# Designing a minibinder for a Ferrimicrobium methyltransferase

The surface this binder covers runs from a few beta strands, lined with histidines and small nonpolar side chains, to a helical patch where leucine, phenylalanine and alanine lie beside arginines. It belongs to the methylated-DNA--[protein]-cysteine S-methyltransferase of Ferrimicrobium sp., a DNA repair protein.

Target sequence: MSISPTARFHRMTIESPLGPITLVGDEKHLHAIHLIEPTSLDALSTSPSRPLSQAVEQLGAYFAGTSMDFDLDLLAQGTSFQHQVWDALGTIPFGTTTNYGSIAAMIGRPRAVRAVGLAIGANPLPIVVPCHRVIGANGSLTGYASGLEHKRFLLDHEQRVLHDHRSPRERPAH

Starting binder, 81 residues: LPEYEKAYAGSYPRLILDYFDDLSPEEVADILREVERKYGVKLGVSPSSYEELREIVEKAFEDPEAGIQFFYRFTDVAAEQ

Structure prediction before any mutation:
Amino acid sequence: MSISPTARFHRMTIESPLGPITLVGDEKHLHAIHLIEPTSLDALSTSPSRPLSQAVEQLGAYFAGTSMDFDLDLLAQGTSFQHQVWDALGTIPFGTTTNYGSIAAMIGRPRAVRAVGLAIGANPLPIVVPCHRVIGANGSLTGYASGLEHKRFLLDHEQRVLHDHRSPRERPAH
Amino acid sequence: LPEYEKAYAGSYPRLILDYFDDLSPEEVADILREVERKYGVKLGVSPSSYEELREIVEKAFEDPEAGIQFFYRFTDVAAEQ
């Protein structure tokens, strides 16, 4: 006898400045965030779970500009290399950016820049694992799984939040 | 594979094709041959045009579960480059 994978997973959809966001998790972890309307999730339970409720609250605070941090229990499916990349993404501070080469160097794979890009694009937990903070060495956005418009919004949002929380001298309205 | 992974894995073929953007057809073929060698699979790789190599990738995703496995294998080989 096996336990159906769909029987243990829950989904919740919330509104956001990016449009609808669908969250997927189980009783213990958040597993995925879909920034583009997913297909074929109808079989998942729509009852809330603690990890989904926490993620909804924290994403709400993120978009409202009242929090810069996430404190969530995450469990992503992926290879050892993907997990190394995603862990490194977690070190990029709110409102800052880095480049693909810097991530490759950080994980001890300085020549694997293109493979890092592949892993970043496959990130199942965007926003919370901040793949949007990685840009091309020349400053170009280069790509984002849900589209460059979402990446631009997230980067601009974080800059606005930092500006509002920093010294009044750094804001035009001082 | 959890059902939710199939839902977001729809981007995986495009991610691989984007990975190819600055590579020659021979470099692409070399990566795919290494996938064949390392994992004991047959993809039908030969000296090929970009069009033929794209078809190999797209065919790998005709079955979503096999496609996700192919994506992980491709990523593993790409990371070793």
């Amino acid at each position: 006898m096996s336990i159906s994978p769909t029987a243990r997973f829950h989904r919740m959809t919330i509104e956001s400045p990016l449009g609808p966001i669908t969250l997927v998790g189980d009783e213990k972890h958040l597993h995925a965030i879909h920034l583009i309307e997913p297909t074929s999730l109808d079989a998942l339970s729509t009852s809330p779970s603690r990890p989904l409720s926490q993620a909804v609250e924290q994403l709400g605070a993120y978009f409202a500009g009242t929090s810069m941090d996430f404190d969530l229990d995450l469990l992503a499916q992926g290879t050892s290399f993907q997990h190394q990349v995603w862990d490194a993404l977690g070190t990029i501070p709110f409102g800052t950016t880095t480049n693909y080469g810097s991530i490759a160097a950080m994980i001890g794979r300085p020549r694997a820049v293109r493979a890092v890009g592949l892993a970043i694009g496959a990130n199942p937990l965007p926003i919370v694992v901040p793949c949007h903070r990685v840009i091309g060495a020349n400053g170009s956005l280069t790509g984002y799984a849900s589209g460059l418009e979402h990446k631009r919004f997230l980067l601009d949002h974080e800059q606005r939040v930092l500006h509002d929380h920093r010294s009044p001298r750094e804001r035009p309205a001082h | 594979l959890p059902e939710y992974e199939k839902a977001y894995a729809g981007s995986y073929p495009r991610l691989i094709l984007d990975y190819f953007d600055d590579l020659s057809p021979e470099e692409v073929a070399d990566i795919l041959r290494e996938v064949e060698r390392k994992y004991g699979v047959k993809l039908g790789v030969s000296p090929s045009s970009y069009e033929e190599l794209r078809e190999i990738v797209e065919k790998a995703f005709e079955d979503p579960e096999a496609g996700i496995q192919f994506f992980y294998r491709f990523t593993d080989v790409a990371a070793e480059q």

The binder meets the target mainly through helices 1 and 4. Each mutant is made from the best design so far, and its substitutions are kept only if it improves on that design. All structures and changes in binding here are predictions, not measurements.

1. The binder bearing Ala7Asn + Glu80Lys is predicted to stick far worse than the starting design. Ala7 rested against the target's Leu41, while Glu80 grazed its Arg109. A polar group beside leucine or a positive charge beside arginine could be unwelcome, but the mutant has no reliable docked structure to tell us.

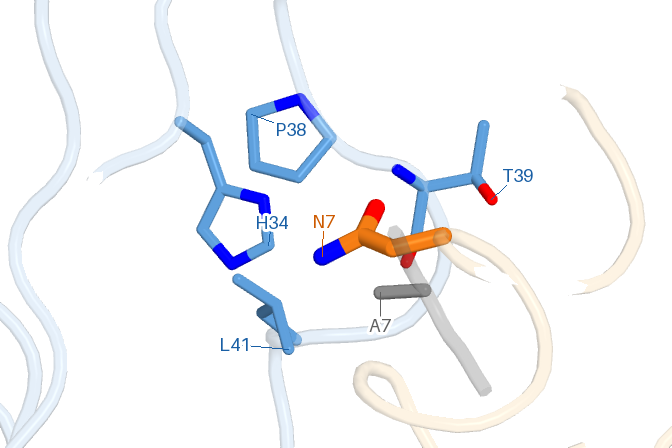
Ala7Asn overlaid on the earlier pose, with the old side chain gray, the new one orange, and target residues His34, Pro38, Thr39 and Leu41 blue. Here and below, any dashes link polar atoms that lie close in one sampled model; only those that persist from model to model count as bonds in the text.

2. On this prediction, Pro2Phe + Leu23Phe would make little difference to binding. Both loop positions keep their target partners, Phe9 and Arg114 respectively, and the binder's Phe2 and Glu5 now reach the target's Gln77. The larger rings bring no evident benefit.

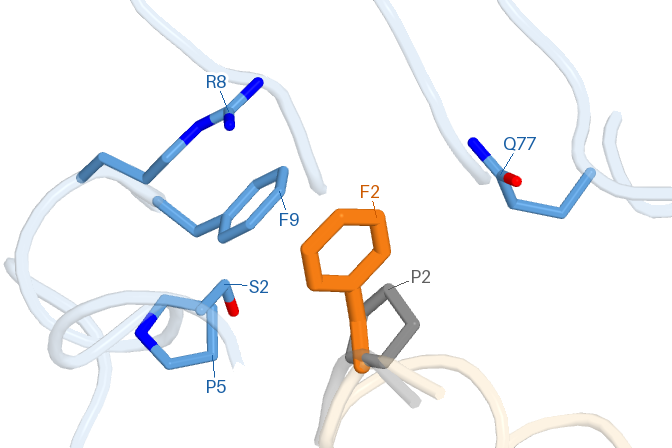
Pro2Phe beside target residues Phe9 and Gln77.

3. Ser11Arg + Tyr19Phe + Tyr72Asn + Ala78Leu strengthens predicted binding, and all four carry forward. Arg11 gains a hydrogen bond to the target's Gly121 backbone, and Asn72 gains one to its Gln82. Leu78 spreads from the target's Ala115 onto Arg114 and Leu118, plausibly burying more nonpolar surface. Phe19 packs as the tyrosine did but loses a backbone hydrogen bond with the target's Arg114, whose salt bridge to binder Asp22 also goes. No single substitution can take the credit.

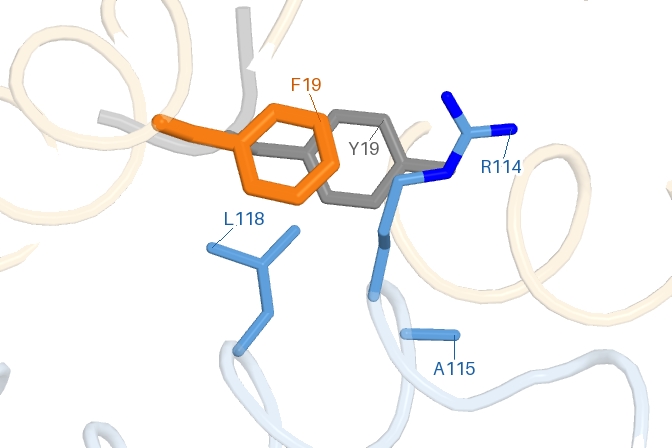
Tyr19Phe beside target residues Arg114, Ala115 and Leu118.

4. The binder bearing Val28Ala + Thr75Val is predicted to stick better than the best design so far, and replaces it. Position 28 has no lasting target contact either way. Val75 meets the target's Phe81 and Leu118 as threonine did, but with a methyl in place of a hydroxyl, which probably suits these oily neighbors. That change is not tested alone, and binder Arg11 also picks up the target's Ala145.

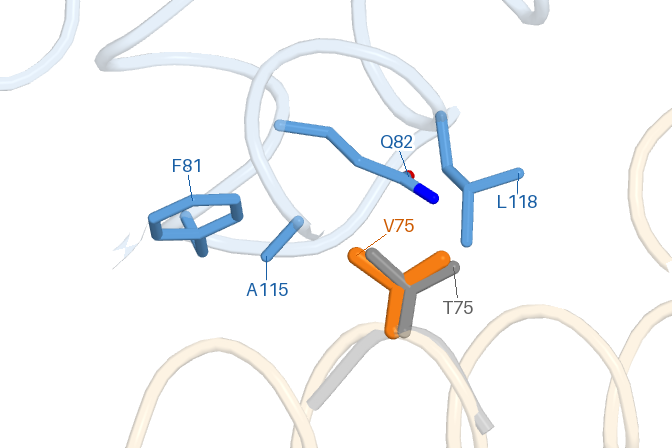
Thr75Val among target residues Phe81, Gln82, Ala115 and Leu118.

5. On this prediction, Glu5Arg + Phe74Gln would make binding much weaker. Glu5 lay against the target's Gln77 and Phe74 against its Leu118, and now no convincing complex emerges. Putting a polar amide next to that leucine is a likely cost, though the arginine may contribute.

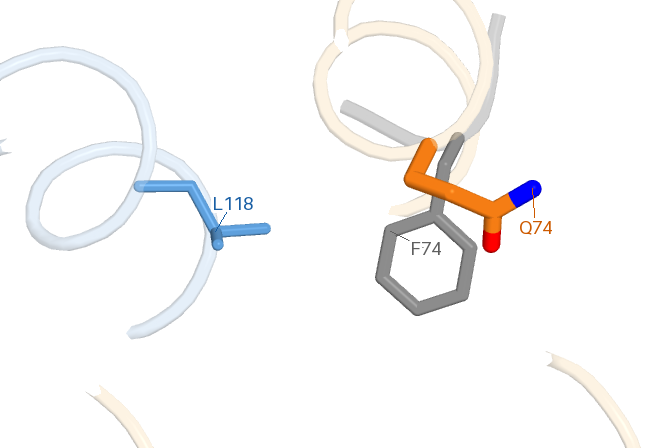
Phe74Gln beside target residue Leu118.

6. Glu5Ala + Ala79Met leaves predicted binding about as it is. Met79 keeps the target's Phe81 and lies along its Arg109 and Ala115, but loses a backbone hydrogen bond with Arg109. Ala5 hardly reaches the target's Gln77, and binder Asn72 loses its hydrogen bond. Gains and losses may cancel.

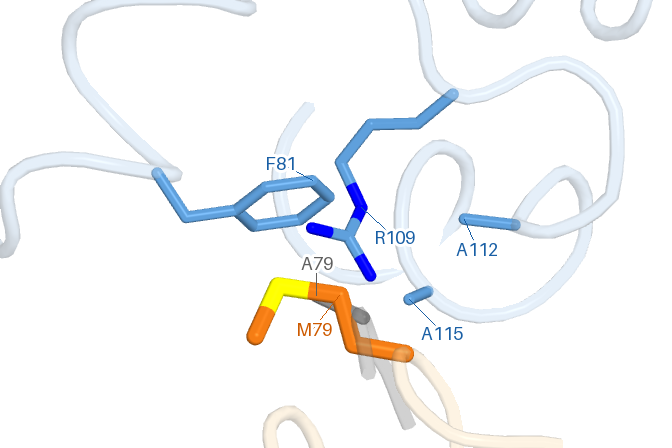
Ala79Met among target residues Phe81, Arg109, Ala112 and Ala115.

7. The binder bearing Tyr8Phe + Ala9Gln + Pro64Gly + Asn72Tyr is predicted to stick far worse than the best design so far. Positions 8 and 72 lose hydrogen bonds to the target's Asn123 backbone and Gln82, while binder Tyr12 and Phe19 slip off the target's Ala122 and Leu118. Positions 9 and 64 stay out of contact, though a flexible glycine might unsettle helix 4.

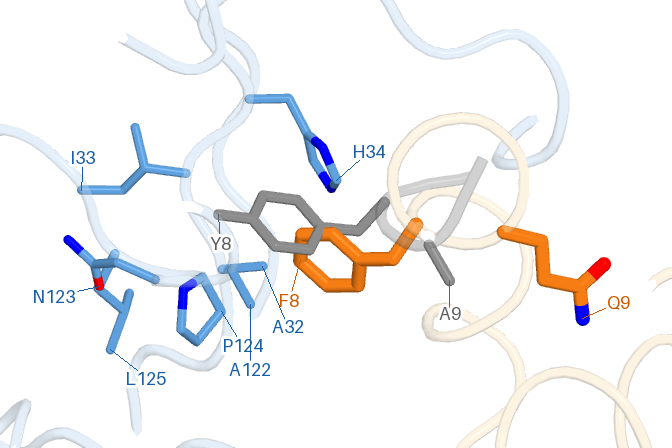
Tyr8Phe + Ala9Gln near target residues Ala32, His34, Asn123 and Pro124.

8. On this prediction, Ile16Leu + Phe71His + Phe74Leu + Leu78Met would make binding much weaker. Both phenylalanines covered the target's Leu118, whereas His71 only brushes it and Leu74 loses touch. Leu16 and Met78 now meet that leucine, and helix 1 finds new hydrogen bonds to the target backbone, but these apparently cannot replace the two rings.

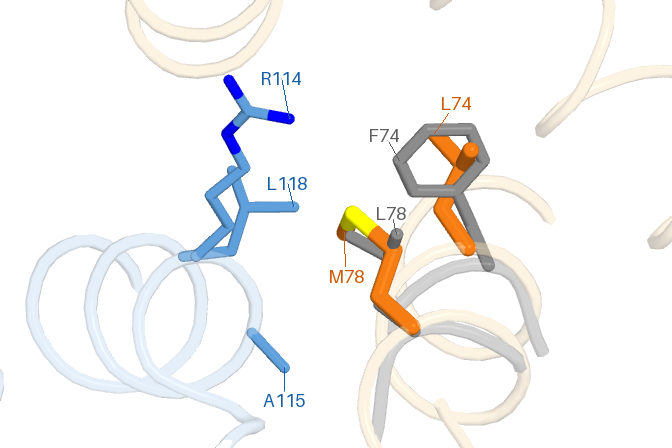
Leu78Met + Phe74Leu near target residues Arg114, Ala115 and Leu118.

9. Glu5Gln + Phe19Tyr + Val75Tyr + Leu78Glu sharply weakens predicted binding, leaving no trustworthy bound arrangement. Tyrosine may be too bulky where Val75 fitted against the target's Phe81 and Leu118. Glu78 could in principle pair with the target's Arg114, but would also put a charge over its Ala115, which leucine had covered.

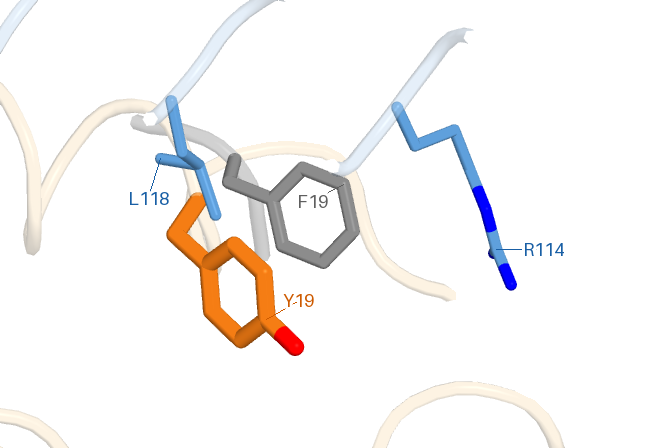
Phe19Tyr overlaid on the earlier pose, beside target residues Arg114 and Leu118.

10. The binder bearing Glu5His + Arg11Glu + Val75Ala + Leu78Ala is expected to stick far worse than the best design so far. His5 still meets the target's Gln77, but Glu11 loses the arginine's hydrogen bonds to the target backbone at Gly121 and Asn123. Both alanines merely skim the target's Ala115 and Leu118, probably leaving this nonpolar patch underfilled.

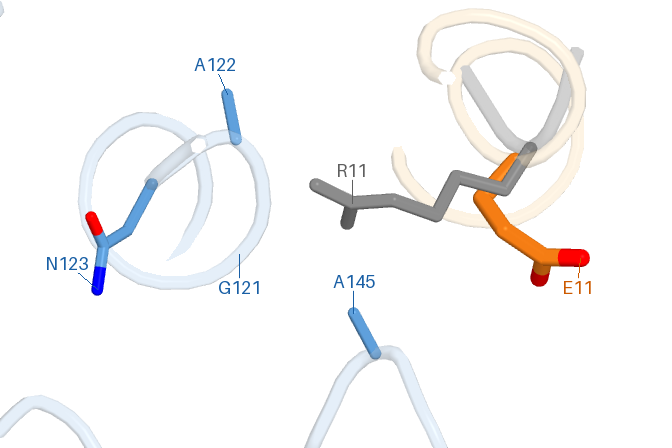
Arg11Glu near target residues Gly121, Asn123 and Ala145.

11. On this prediction, Glu3Tyr + Tyr4Leu + Leu15Ala + Glu80Ser would make binding much weaker. Tyr4 sat among the target's Phe9, Val24, His31 and Ala32, hydrogen bonding to the histidine. Leu4 keeps only the packing with Phe9 and His31. Ala15 withdraws from the target's Gly121, and Ser80 remains marginal. A new contact between Tyr3 and the target's Leu44 seems too little compensation.

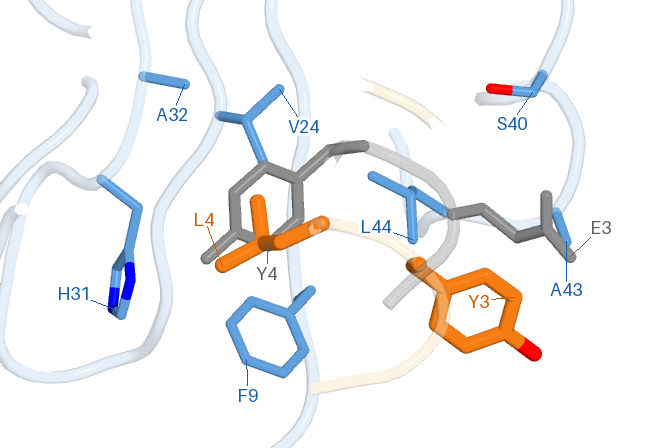
Tyr4Leu + Glu3Tyr near target residues Phe9, Val24, His31 and Leu44.

12. Glu3Ser + Leu15Tyr + Asn72His + Glu80Tyr greatly weakens computed binding. Tyr15 gains a hydrogen bond to the target's Gly121 backbone while binder Arg11 loses its own there and at Asn123, suggesting that the larger ring crowds it out. His72 gives up the bond to the target's Gln82. Ser3 stays peripheral, and Tyr80's new packing against the target's Phe81 and Arg109 does not rescue the mutant.

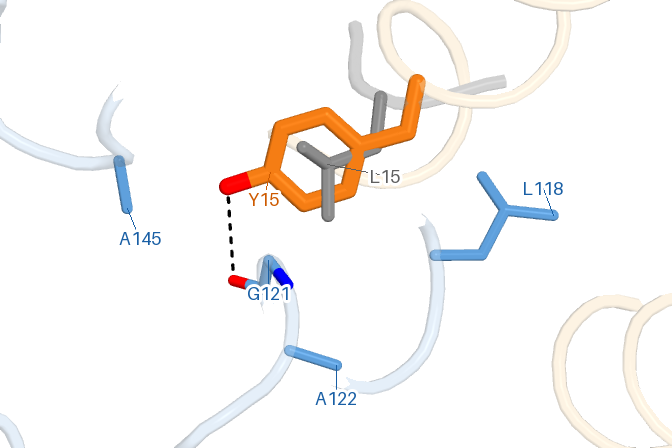
Leu15Tyr near target residues Leu118, Gly121, Ala122 and Ala145.

13. The binder bearing Leu23Met + Ile31Val is predicted to stick about as well as the best design so far. Both original residues only grazed the target's Arg114. Met23 still does and Val31 falls out of reach, so these mild changes at the rim probably have little to disturb.

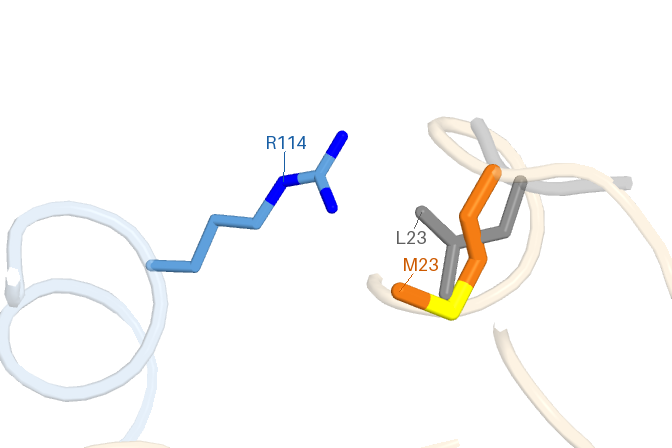
Leu23Met beside target residue Arg114.

14. On this prediction, Glu5Met + Pro13Glu would make binding stronger, and both are kept. Met5 lies against the target's Gln77 as glutamate did, and position 13 remains out of contact. Nearby, binder Pro2 gains Gln77, while Tyr8 gains the target's Ala32 and a hydrogen bond to its Pro124 backbone. Removing a proline may let helix 1 settle better, though the methionine could also be responsible.

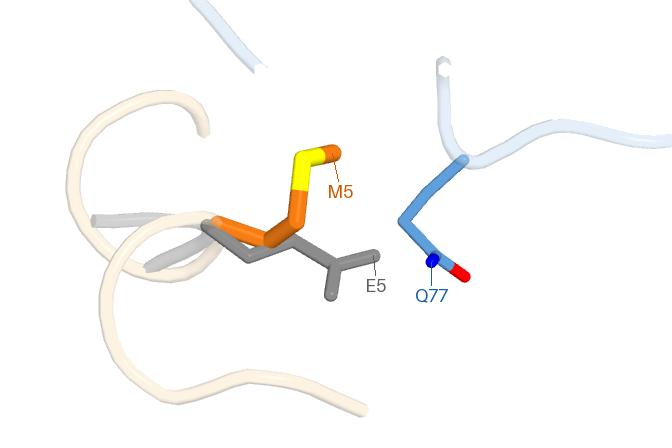
Glu5Met beside target residue Gln77.

15. Phe74Ala + Leu78Glu severely weakens predicted binding, and the binder can no longer be placed with confidence. Phe74 covered the target's Leu118, and Leu78 its Arg114 and Ala115. As in mutants 5 and 9, stripping nonpolar side chains from this face of helix 4 is the likely problem.

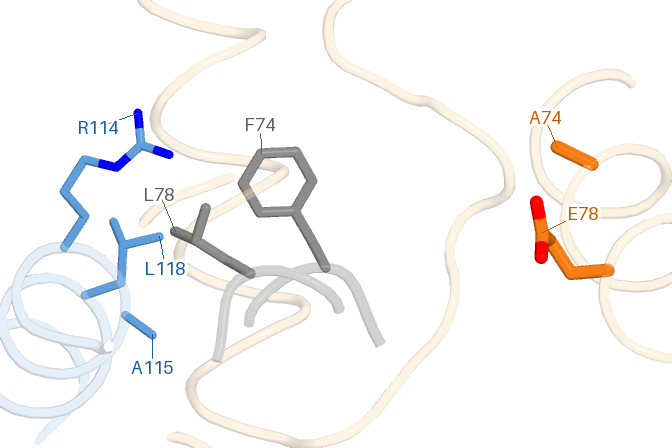
Leu78Glu + Phe74Ala overlaid on the earlier pose, near target residues Arg114, Ala115 and Leu118.

16. The binder bearing Tyr8Phe + Arg11Gly + Ser48Glu + Asn72Tyr is predicted to stick about as well as the best design so far. Positions 8, 11 and 72 all lose hydrogen bonds, and position 48 stays out of contact. Phe8 keeps the ring's packing, however, Tyr72 lies along the target's Gly78, Thr79 and Gln82, and binder Ala7 regains the target's Leu41. Mutant 7 shared Tyr8Phe + Asn72Tyr, so its drop may stem from Ala9Gln or Pro64Gly, although the backgrounds differ.

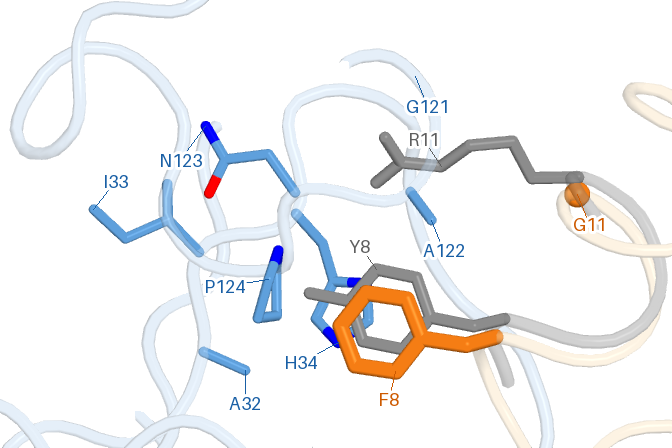
Tyr8Phe + Arg11Gly near target residues Ala32, His34, Asn123 and Pro124.

17. On this prediction, Tyr4Ile + Phe71Leu would make binding weaker. Ile4 keeps the target's Phe9 and Val24 but loses His31 and Ala32, and Leu71 no longer presses against the target's Leu118 and Ala122. Binder Pro2 and Met5 also lose their contacts. The smaller side chains appear to lack the reach of the rings.

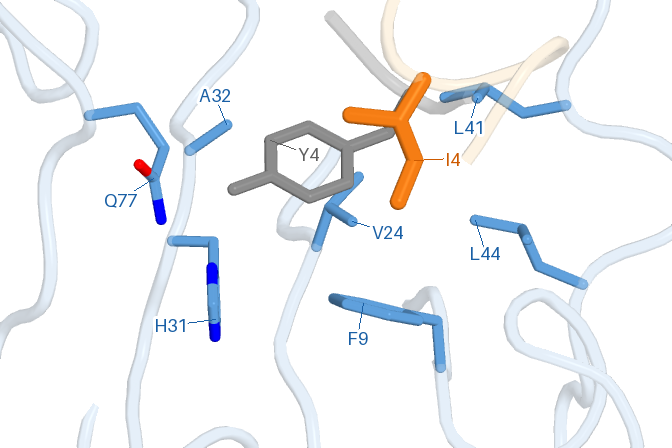
Tyr4Ile among target residues Phe9, Val24, His31 and Ala32.

The best design overall is mutant 14, which carries Glu5Met + Ser11Arg + Pro13Glu + Tyr19Phe + Val28Ala + Tyr72Asn + Thr75Val + Ala78Leu. It is predicted to bind far better than the start, with a confidently modelled interface.

Final sequence: LPEYMKAYAGRYERLILDFFDDLSPEEAADILREVERKYGVKLGVSPSSYEELREIVEKAFEDPEAGIQFFNRFVDVLAEQ

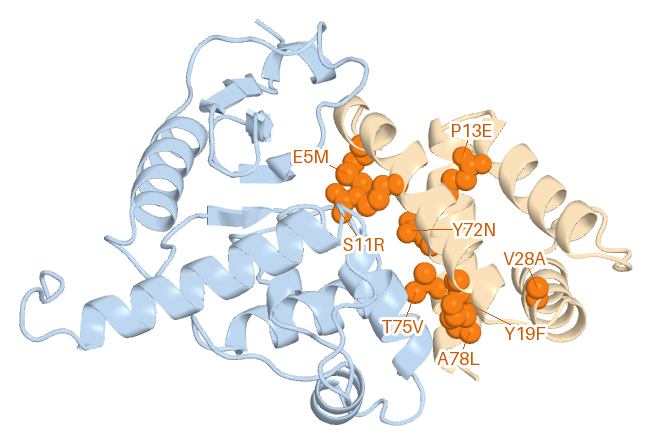
The final complex, with the target pale blue, the binder pale orange and side chains that differ from the start as orange spheres.

For this target, the predictions favor close nonpolar cover of its Phe81, Ala115, Leu118 and Ala122. The binder supplies it with phenylalanines at 19, 71 and 74, leucines at 15 and 78, and a compact valine at 75. Over the target's strands, they favor aromatic rings: a tyrosine at binder position 4 that hydrogen bonds to the target's His31, and tyrosine or possibly phenylalanine at 8. The hydrogen bonds from binder Arg11 and Asn72 look more negotiable, and positions 2, 23 and 79 tolerate other nonpolar residues.

The predictions argue against removing the binder's rings at 4, 71 and 74, placing a negative charge at 78, or making 15 and 75 much larger or smaller. Because every mutant combines substitutions, each of these preferences remains an inference.